How does a small protein grip a surface where greasy side chains, exposed backbone and charged groups lie side by side? That was the problem posed by this site on RcsC, a sensor histidine kinase from Burkholderiaceae. Leucine, valine and proline offered nonpolar surface to cover, while nearby serines, acids and a lysine needed either polar partners or access to water.

The target sequence: MKVLLVDDYRTSTDSLANVACSMGHAVTRAYTGLDALVAASGEGAFELILLDIGLPDINGHELCMRLRASEKYASRRIFSLTADEDVGERFDMSCFDGQLLKPLSLEEFESLLAG

The starting design, a 72-residue minibinder: MIEIPEKQREIIKDIFGSIDNVELWREGDYIYLRLRGRRRYYRFPASYLDSPRVPFFAVYLDQVAEVVRRRR

Structure prediction before any mutation:
């Protein structure tokens, strides 16, 4: 599965990506919203995108809306994955297919990667 | 009584600075973790301590460290 992980917290982002790669998935990491947009504009489409909300340049909610505005990602799987348990109370999260909280269990991660 | 293998102890030290900075206990099939001085706890299956799941033990703890830092 082709996966995009977008999160500015490098340690946990890299460790999640390494586990997904060890399971046989192709994982691209972006540590800013701009880097995520660049990656998403490349050839092909990511089948799964996991977005942190608290990105340093643009809000992950805004990033999701920008991705959804393209035909390429209008119906692709986009989930929020955040350490901020209150984010759903502050933002309209309807553009996401789901909201996930850190720490993500192995079972949750495997389920996402299975499709 | 929890036995934490040396590799997993080193992972805890790397992430949290010292084994003494965390409390660990087992209830049933889960290991519970709480940073010393905090009320919130986290849990993960005890099987994360066994090969081949040790890599995800580290991943889980990296996420806990992130969550804790956000609450400062």
């Amino acid at each position: 599965m082709k996966v995009l992980l977008v999160d500015d917290y490098r340690t946990s982002t890299d460790s999640l990506a390494n586990v997904a790669c060890s399971m046989g998935h192709a994982v691209t990491r972006a540590y800013t919203g701009l880097d995520a947009l660049v990656a998403a504009s490349g050839e092909g489409a990511f089948e799964l995108i996991l977005l942190d909300i608290g990105l340093p340049d643009i809000n992950g909610h805004e990033l999701c809306m920008r991705l959804r505005a393209s035909e390429k990602y209008a119906s692709r799987r986009i989930f929020s994955l955040t350490a901020d348990e209150d984010v759903g109370e502050r933002f309209d999260m309807s553009c996401f297919d789901g909201q996930l909280l850190k720490p993500l269990s192995l079972e949750e991660f495997e389920s996402l990667l299975a499709g | 009584m929890i036995e934490i293998p040396e590799k997993q102890r080193e992972i805890i030290k790397d992430i949290f600075g010292s084994i003494d900075n965390v409390e660990l206990w087992r209830e049933g099939d889960y290991i519970y973790l709480r940073l010393r001085g905090r009320r919130r706890y986290y849990r993960f299956p005890a099987s994360y301590l066994d090969s081949p799941r040790v890599p995800f033990f580290a991943v889980y703890l990296d996420q806990v460290a992130e969550v804790v830092r956000r609450r400062r």

Every structure and change in binding described here was predicted, not measured.

The binder's second helix supplied most of the interface. Its F56 and V59 lay against target V19, while Y60, Q63 and V64 followed the target loop around P103. Farther along, E66 and R71 met charged target residues. Each round made substitutions in the incumbent, the best design so far.

Round 1 combined F56D, V59D and E66V, and the predicted loss was large. The variant could not be placed reliably on the target. F56 had covered target V19 and L106, V59 had touched target L16 and V19, and E66 had formed a salt bridge with target K102. Burying acids against nonpolar surface is costly, and valine cannot pair with lysine, so any of these changes could have contributed.

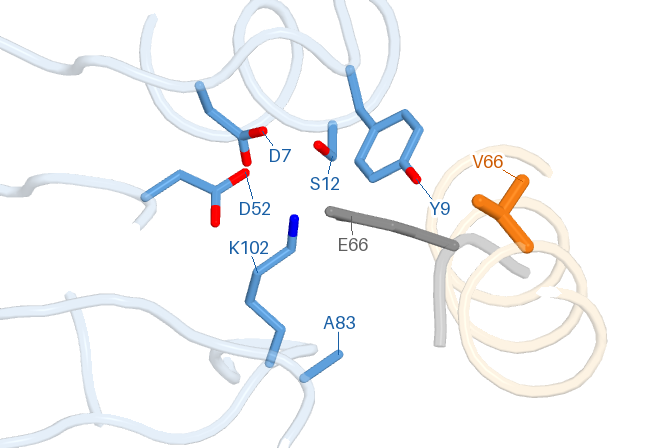
E66V near target Y9, S12 and K102, with the old side chain gray, the new one orange and target residues blue. The close-ups each come from a single predicted structure, whose polar contacts are dashed; the text goes by what most predictions agree on, which may be fewer bonds.

In round 2, V59F, Y60W and Q63K underperformed badly in silico. No dependable complex emerged. The bigger rings may have crowded the target helix and loop, while lysine replaced a glutamine that had hydrogen-bonded to the backbone of target L104.

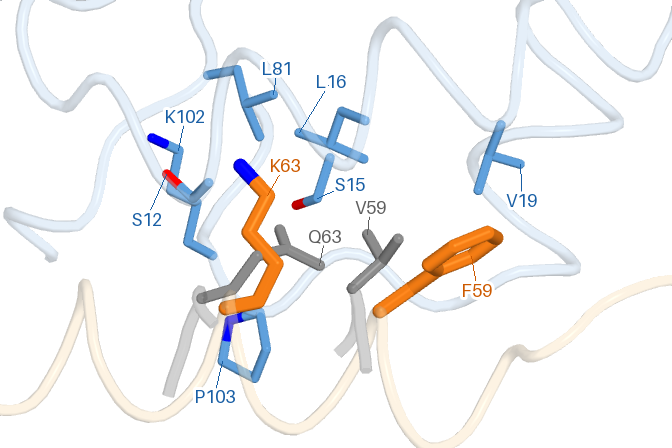
Q63K and V59F, laid onto the earlier design's pose, near target L16, V19 and P103.

Round 3 paired F56Y with R71E and left predicted binding about level, so the starting design stayed. Tyrosine kept the phenylalanine's contacts and added a hydrogen bond to the backbone of target L104. However, target E85 lost its salt bridges to binder positions 71 and 40, and binder Y48 lost its hydrogen bond to target E107. These effects may have cancelled.

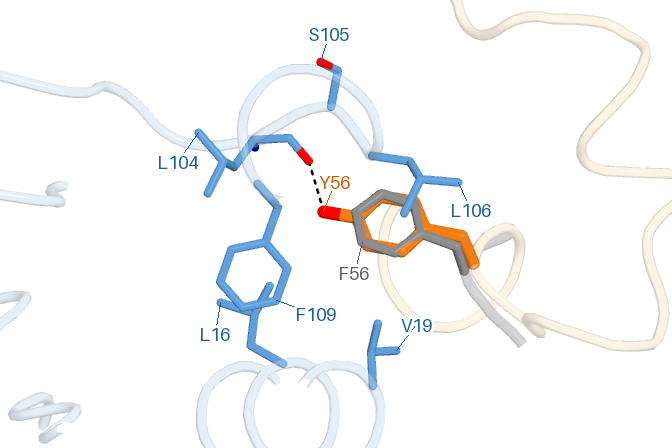
F56Y among target V19, L104, S105 and L106.

V54A and F56Y, in round 4, produced a predicted gain and were carried forward. Y56 again reached the backbone of target L104, and this time binder R71 remained and settled against target E85. Position 54, also in the second helix, made no lasting target contact before or after. Adding a hydrogen bond while keeping an aromatic ring is an appealing explanation, but an indirect effect of alanine could not be excluded.

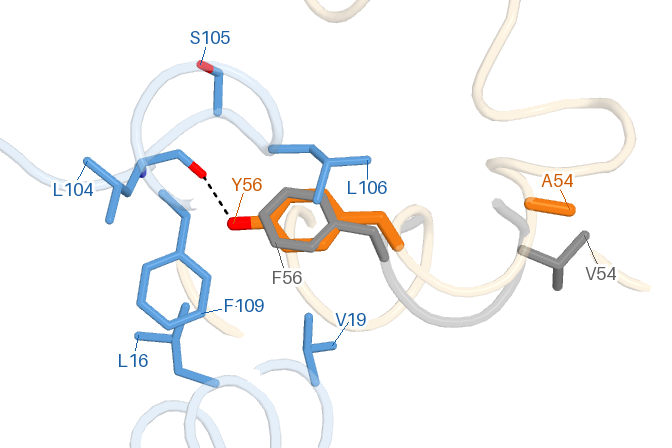
F56Y and V54A, shown with target V19, L104 and L106.

Round 5 tried P45K and Y60M, a pair predicted to be very harmful. K45, on the third strand, gained contact with target E107. Methionine still touched target P103 and S105 but missed L104, and elsewhere binder V59 and R71 let go of target V19 and E85, respectively. A flexible chain may have seated the helix less well than tyrosine's flat ring, though removing proline could also have altered the fold.

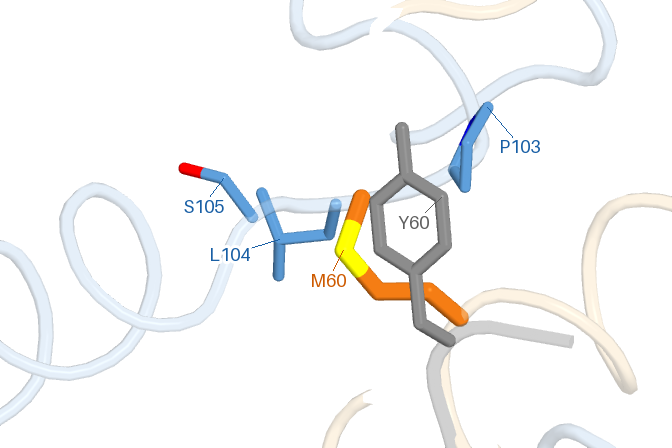
Y60M beside target P103, L104 and S105.

With D62T and R71I, round 6 was predicted to be harmless but did not displace the incumbent. Threonine stayed against target T11 and S12 without aspartate's hydrogen bond to S15. Isoleucine gave up arginine's links to target A83 and E85. These polar interactions seemed dispensable, perhaps because water could take their place.

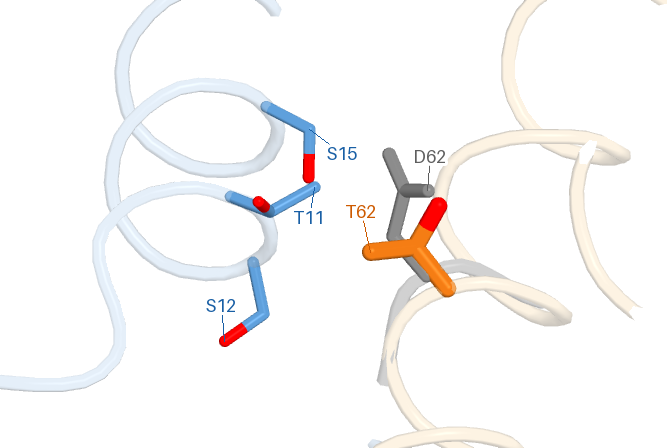
D62T next to target T11, S12 and S15.

Round 7 introduced V59L, Y60L and R71K, for a steep predicted loss. The binding arrangement became uncertain. Since position 71 had just tolerated isoleucine, suspicion fell on the leucines: one added bulk where valine had fitted against target S15, L16 and V19, and the other removed the ring lying along the target's P103 loop.

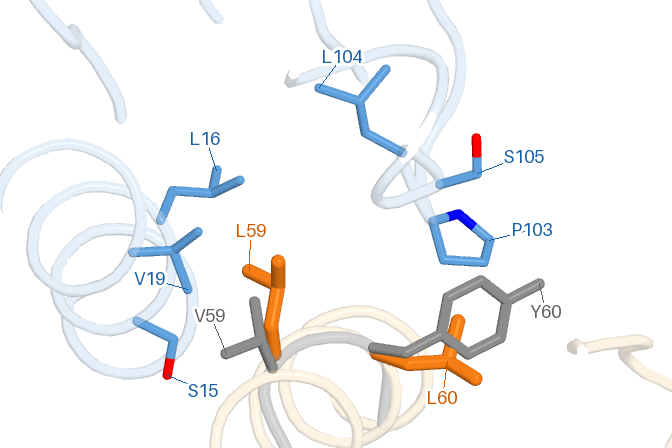
V59L and Y60L facing target L16, V19, P103 and L104.

The round 8 variant, carrying R40L, Y48F and V64E, heavily underperformed the incumbent in silico. With no trustworthy complex, only the old contacts offered clues. In the binder's loops, R40 had paired with target E85, and Y48 had hydrogen-bonded to target E107 and the L106 backbone; neither replacement side chain could do the same. V64E also put a charge where valine had met the nonpolar ring of target P103.

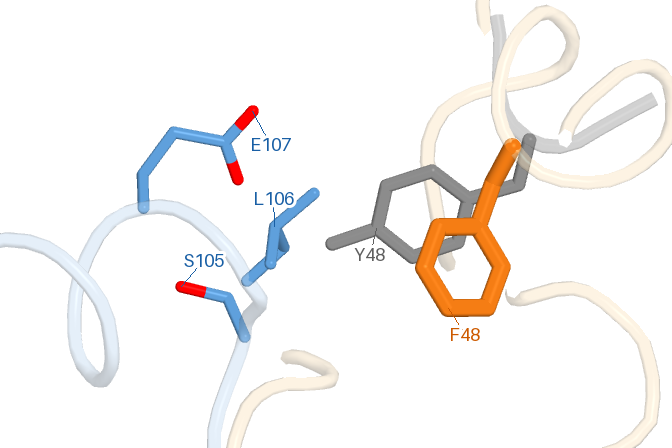
Y48F, overlaid on the earlier design's pose, beside target S105, L106 and E107.

R40H, R53K and D62F made little predicted difference in round 9 and were not kept. Histidine dropped the salt bridge to target E85, while lysine preserved arginine's contacts with target L106 and E107, though not E110. Phenylalanine lay across target T11, S12 and S15 without the former hydrogen bond, suggesting that position 62 could accommodate quite different chemistry.

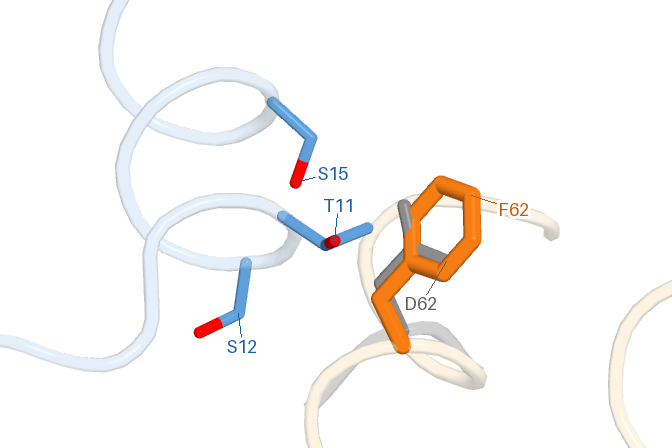
D62F alongside target T11, S12 and S15.

Round 10 brought Y56L and V67F, and with them a large predicted loss. No convincing placement was found. Leucine lacked both the ring that had covered target V19 and L106 and the hydroxyl that had reached the L104 backbone. Phenylalanine may also have been too bulky for valine's place against target A83 and K102.

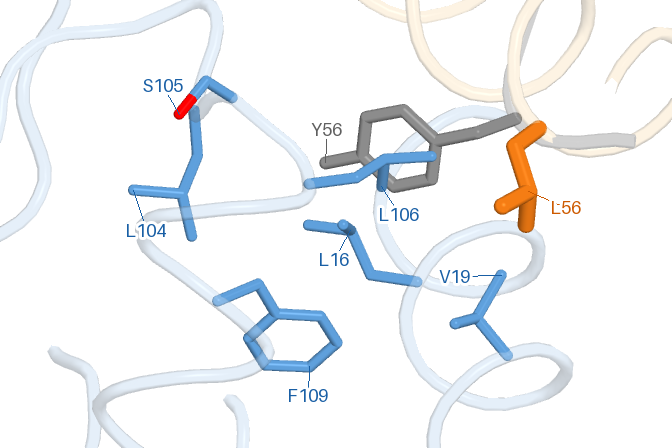
Y56L with target V19, L104, S105 and L106.

In round 11, D62N, Q63Y and E66L were predicted to be severely harmful. The complex was too uncertain to interpret. Position 62 had been forgiving, which pointed toward the other substitutions. They removed the glutamine bonded to the backbone of target L104 and the glutamate that engaged target S12 and K102, possibly leaving those polar groups covered but unpartnered.

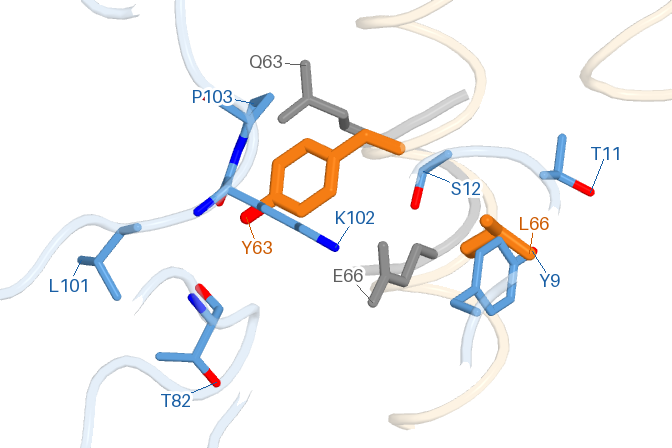
Q63Y and E66L, placed on the earlier design's pose, near target Y9, S12, K102 and P103.

Round 12 combined L35A, A58R and V67L, and the variant outperformed the incumbent in silico, taking its place. Leucine retained valine's contacts with target A83 and K102 and extended to P103. Neither position 35, in the second strand, nor 58, in the second helix, touched the target consistently before or after. Elsewhere, binder D62 rested against target S15, while Y60 lost target L104 and S105, and Q63 lost target L16. Leucine's longer nonpolar reach plausibly helped, but its contribution was not isolated.

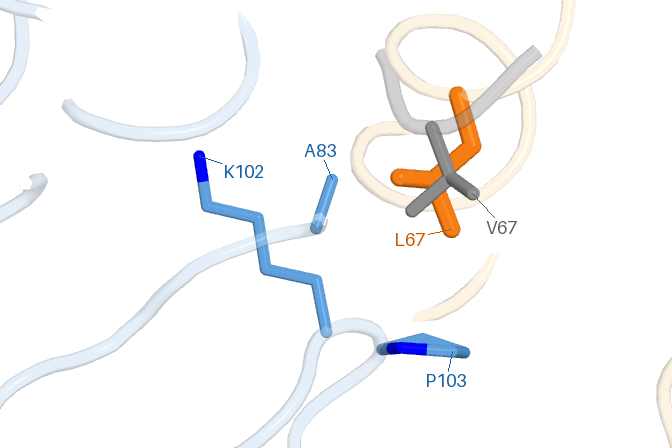
V67L beside target A83, K102 and P103.

W25V, Y30H and R53K came out roughly neutral in silico in round 13, and the incumbent stood. The first two changed strand positions with no persistent target contact. Lysine leaned on target L106 as arginine had, probably because both carry a long hydrocarbon stem beneath the charge.

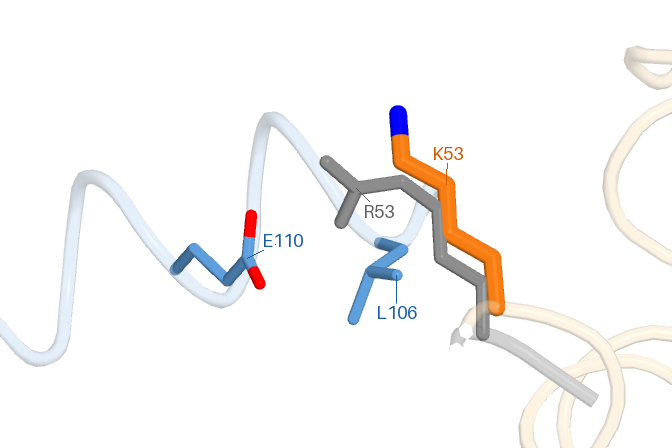
R53K near target L106 and E110.

Round 14 tested R40E and V59F, which gave a large predicted loss. Phenylalanine left target S15 and spread toward L104, S105, L106 and F109, while binder Y56 lost both its packing and its hydrogen bond with target L104. The new ring apparently gained contacts at its neighbor's expense. R40E also erased the salt bridge with target E85; losing that had been tolerated before, but an acid could have added repulsion.

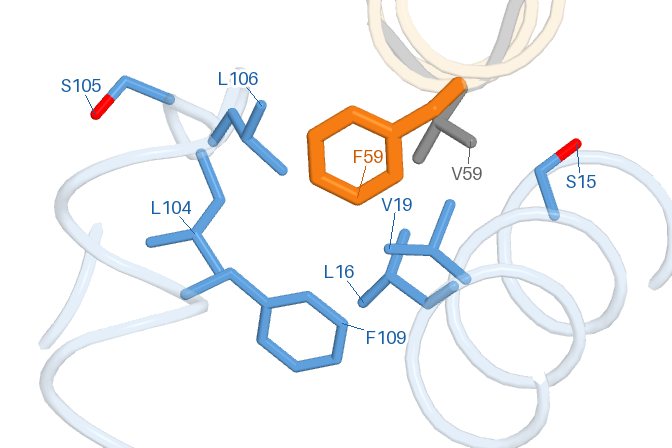
V59F among target L16, V19, L104, L106 and F109.

In round 15, V59E and D62N underperformed by a wide margin in silico. Glutamate hydrogen-bonded to target S15 and N18 but abandoned L16, and binder Y56 again lost its hold on target L104. Asparagine kept the bond to target S15, although its packing shrank to T11. The new polar contacts seemed a poor trade for valine's nonpolar fit.

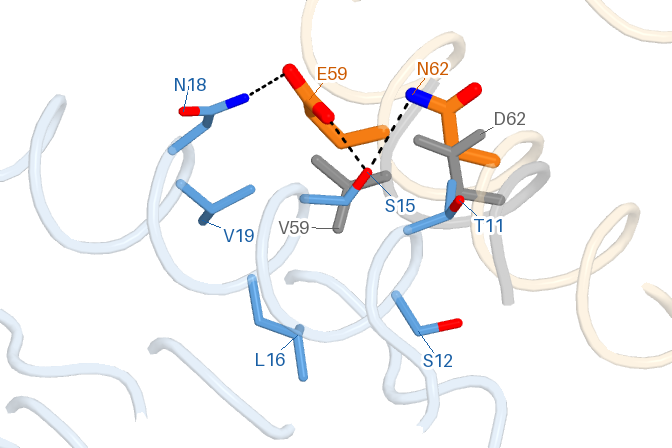
V59E and D62N along target T11, S15, L16, N18 and V19.

Round 16 made R53K, V59A and R69E, together predicted to be strongly harmful. K53 still touched target L106, and E69 preserved arginine's hydrogen bond to target Y9. Alanine met target S15 and L16 but fell short of V19. As R53K had been tolerated before, the likelier causes were an underfilled space at position 59 or the charge reversal near an acidic part of the target.

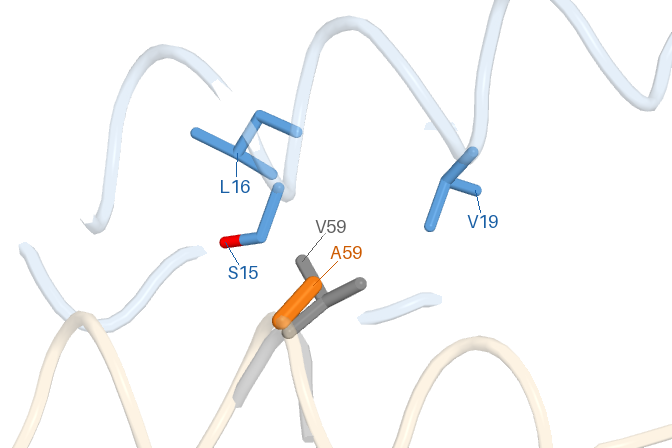
V59A opposite target S15, L16 and V19.

Y56M, D62A and R69V led to a heavy predicted loss in round 17. The variant had no well-defined position on the target. The replaced side chains had hydrogen-bonded to the target's L104 backbone, S15 and Y9, respectively. Given the tolerance at position 62, losing the Y56 ring and hydroxyl or the R69 side chain probably mattered more.

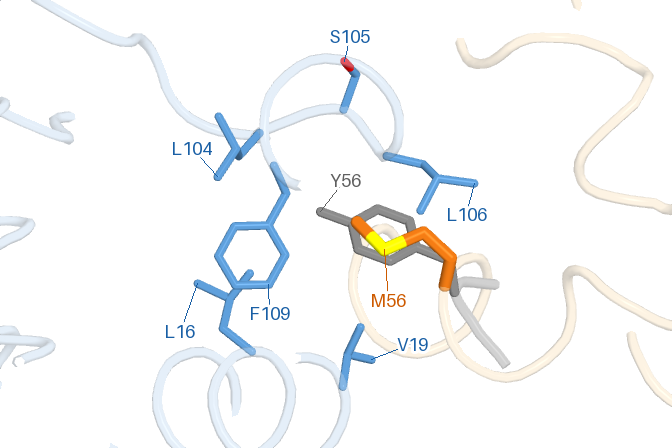
Y56M amid target V19, L104, S105 and L106.

The best design overall was the incumbent from round 12. It carried L35A, V54A, F56Y, A58R and V67L, far outperformed the start in silico, and had a confidently modelled interface.

Its sequence: MIEIPEKQREIIKDIFGSIDNVELWREGDYIYLRARGRRRYYRFPASYLDSPRAPYFRVYLDQVAELVRRRR

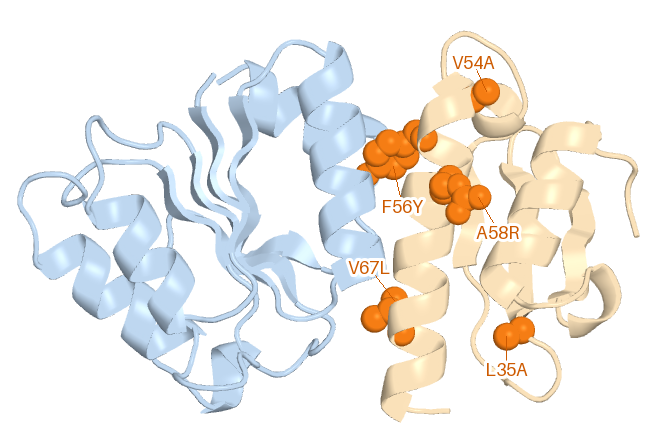
The whole final complex, with the target pale blue, the binder pale orange and side chains that differ from the start as orange spheres.

For this target, the predictions favored a helix with closely fitted side chains: tyrosine at 56 to cover target V19 and L106 and bond to the L104 backbone, valine at 59 against target L16 and V19, and Y60, V64 and L67 around target P103. They also favored keeping the binder's polar partners, Q63 and Y48 for the target backbone and E66 for target S12 and K102. Because substitutions came in groups, these preferences remained inferences.

Binder positions 40, 53, 62 and 71 allowed more freedom. The changes to avoid were those that accompanied large predicted losses: a larger, smaller or charged residue at 59, removal of the ring at 56 or 60, an acid facing the target's nonpolar surface, and a greasy side chain in place of E66.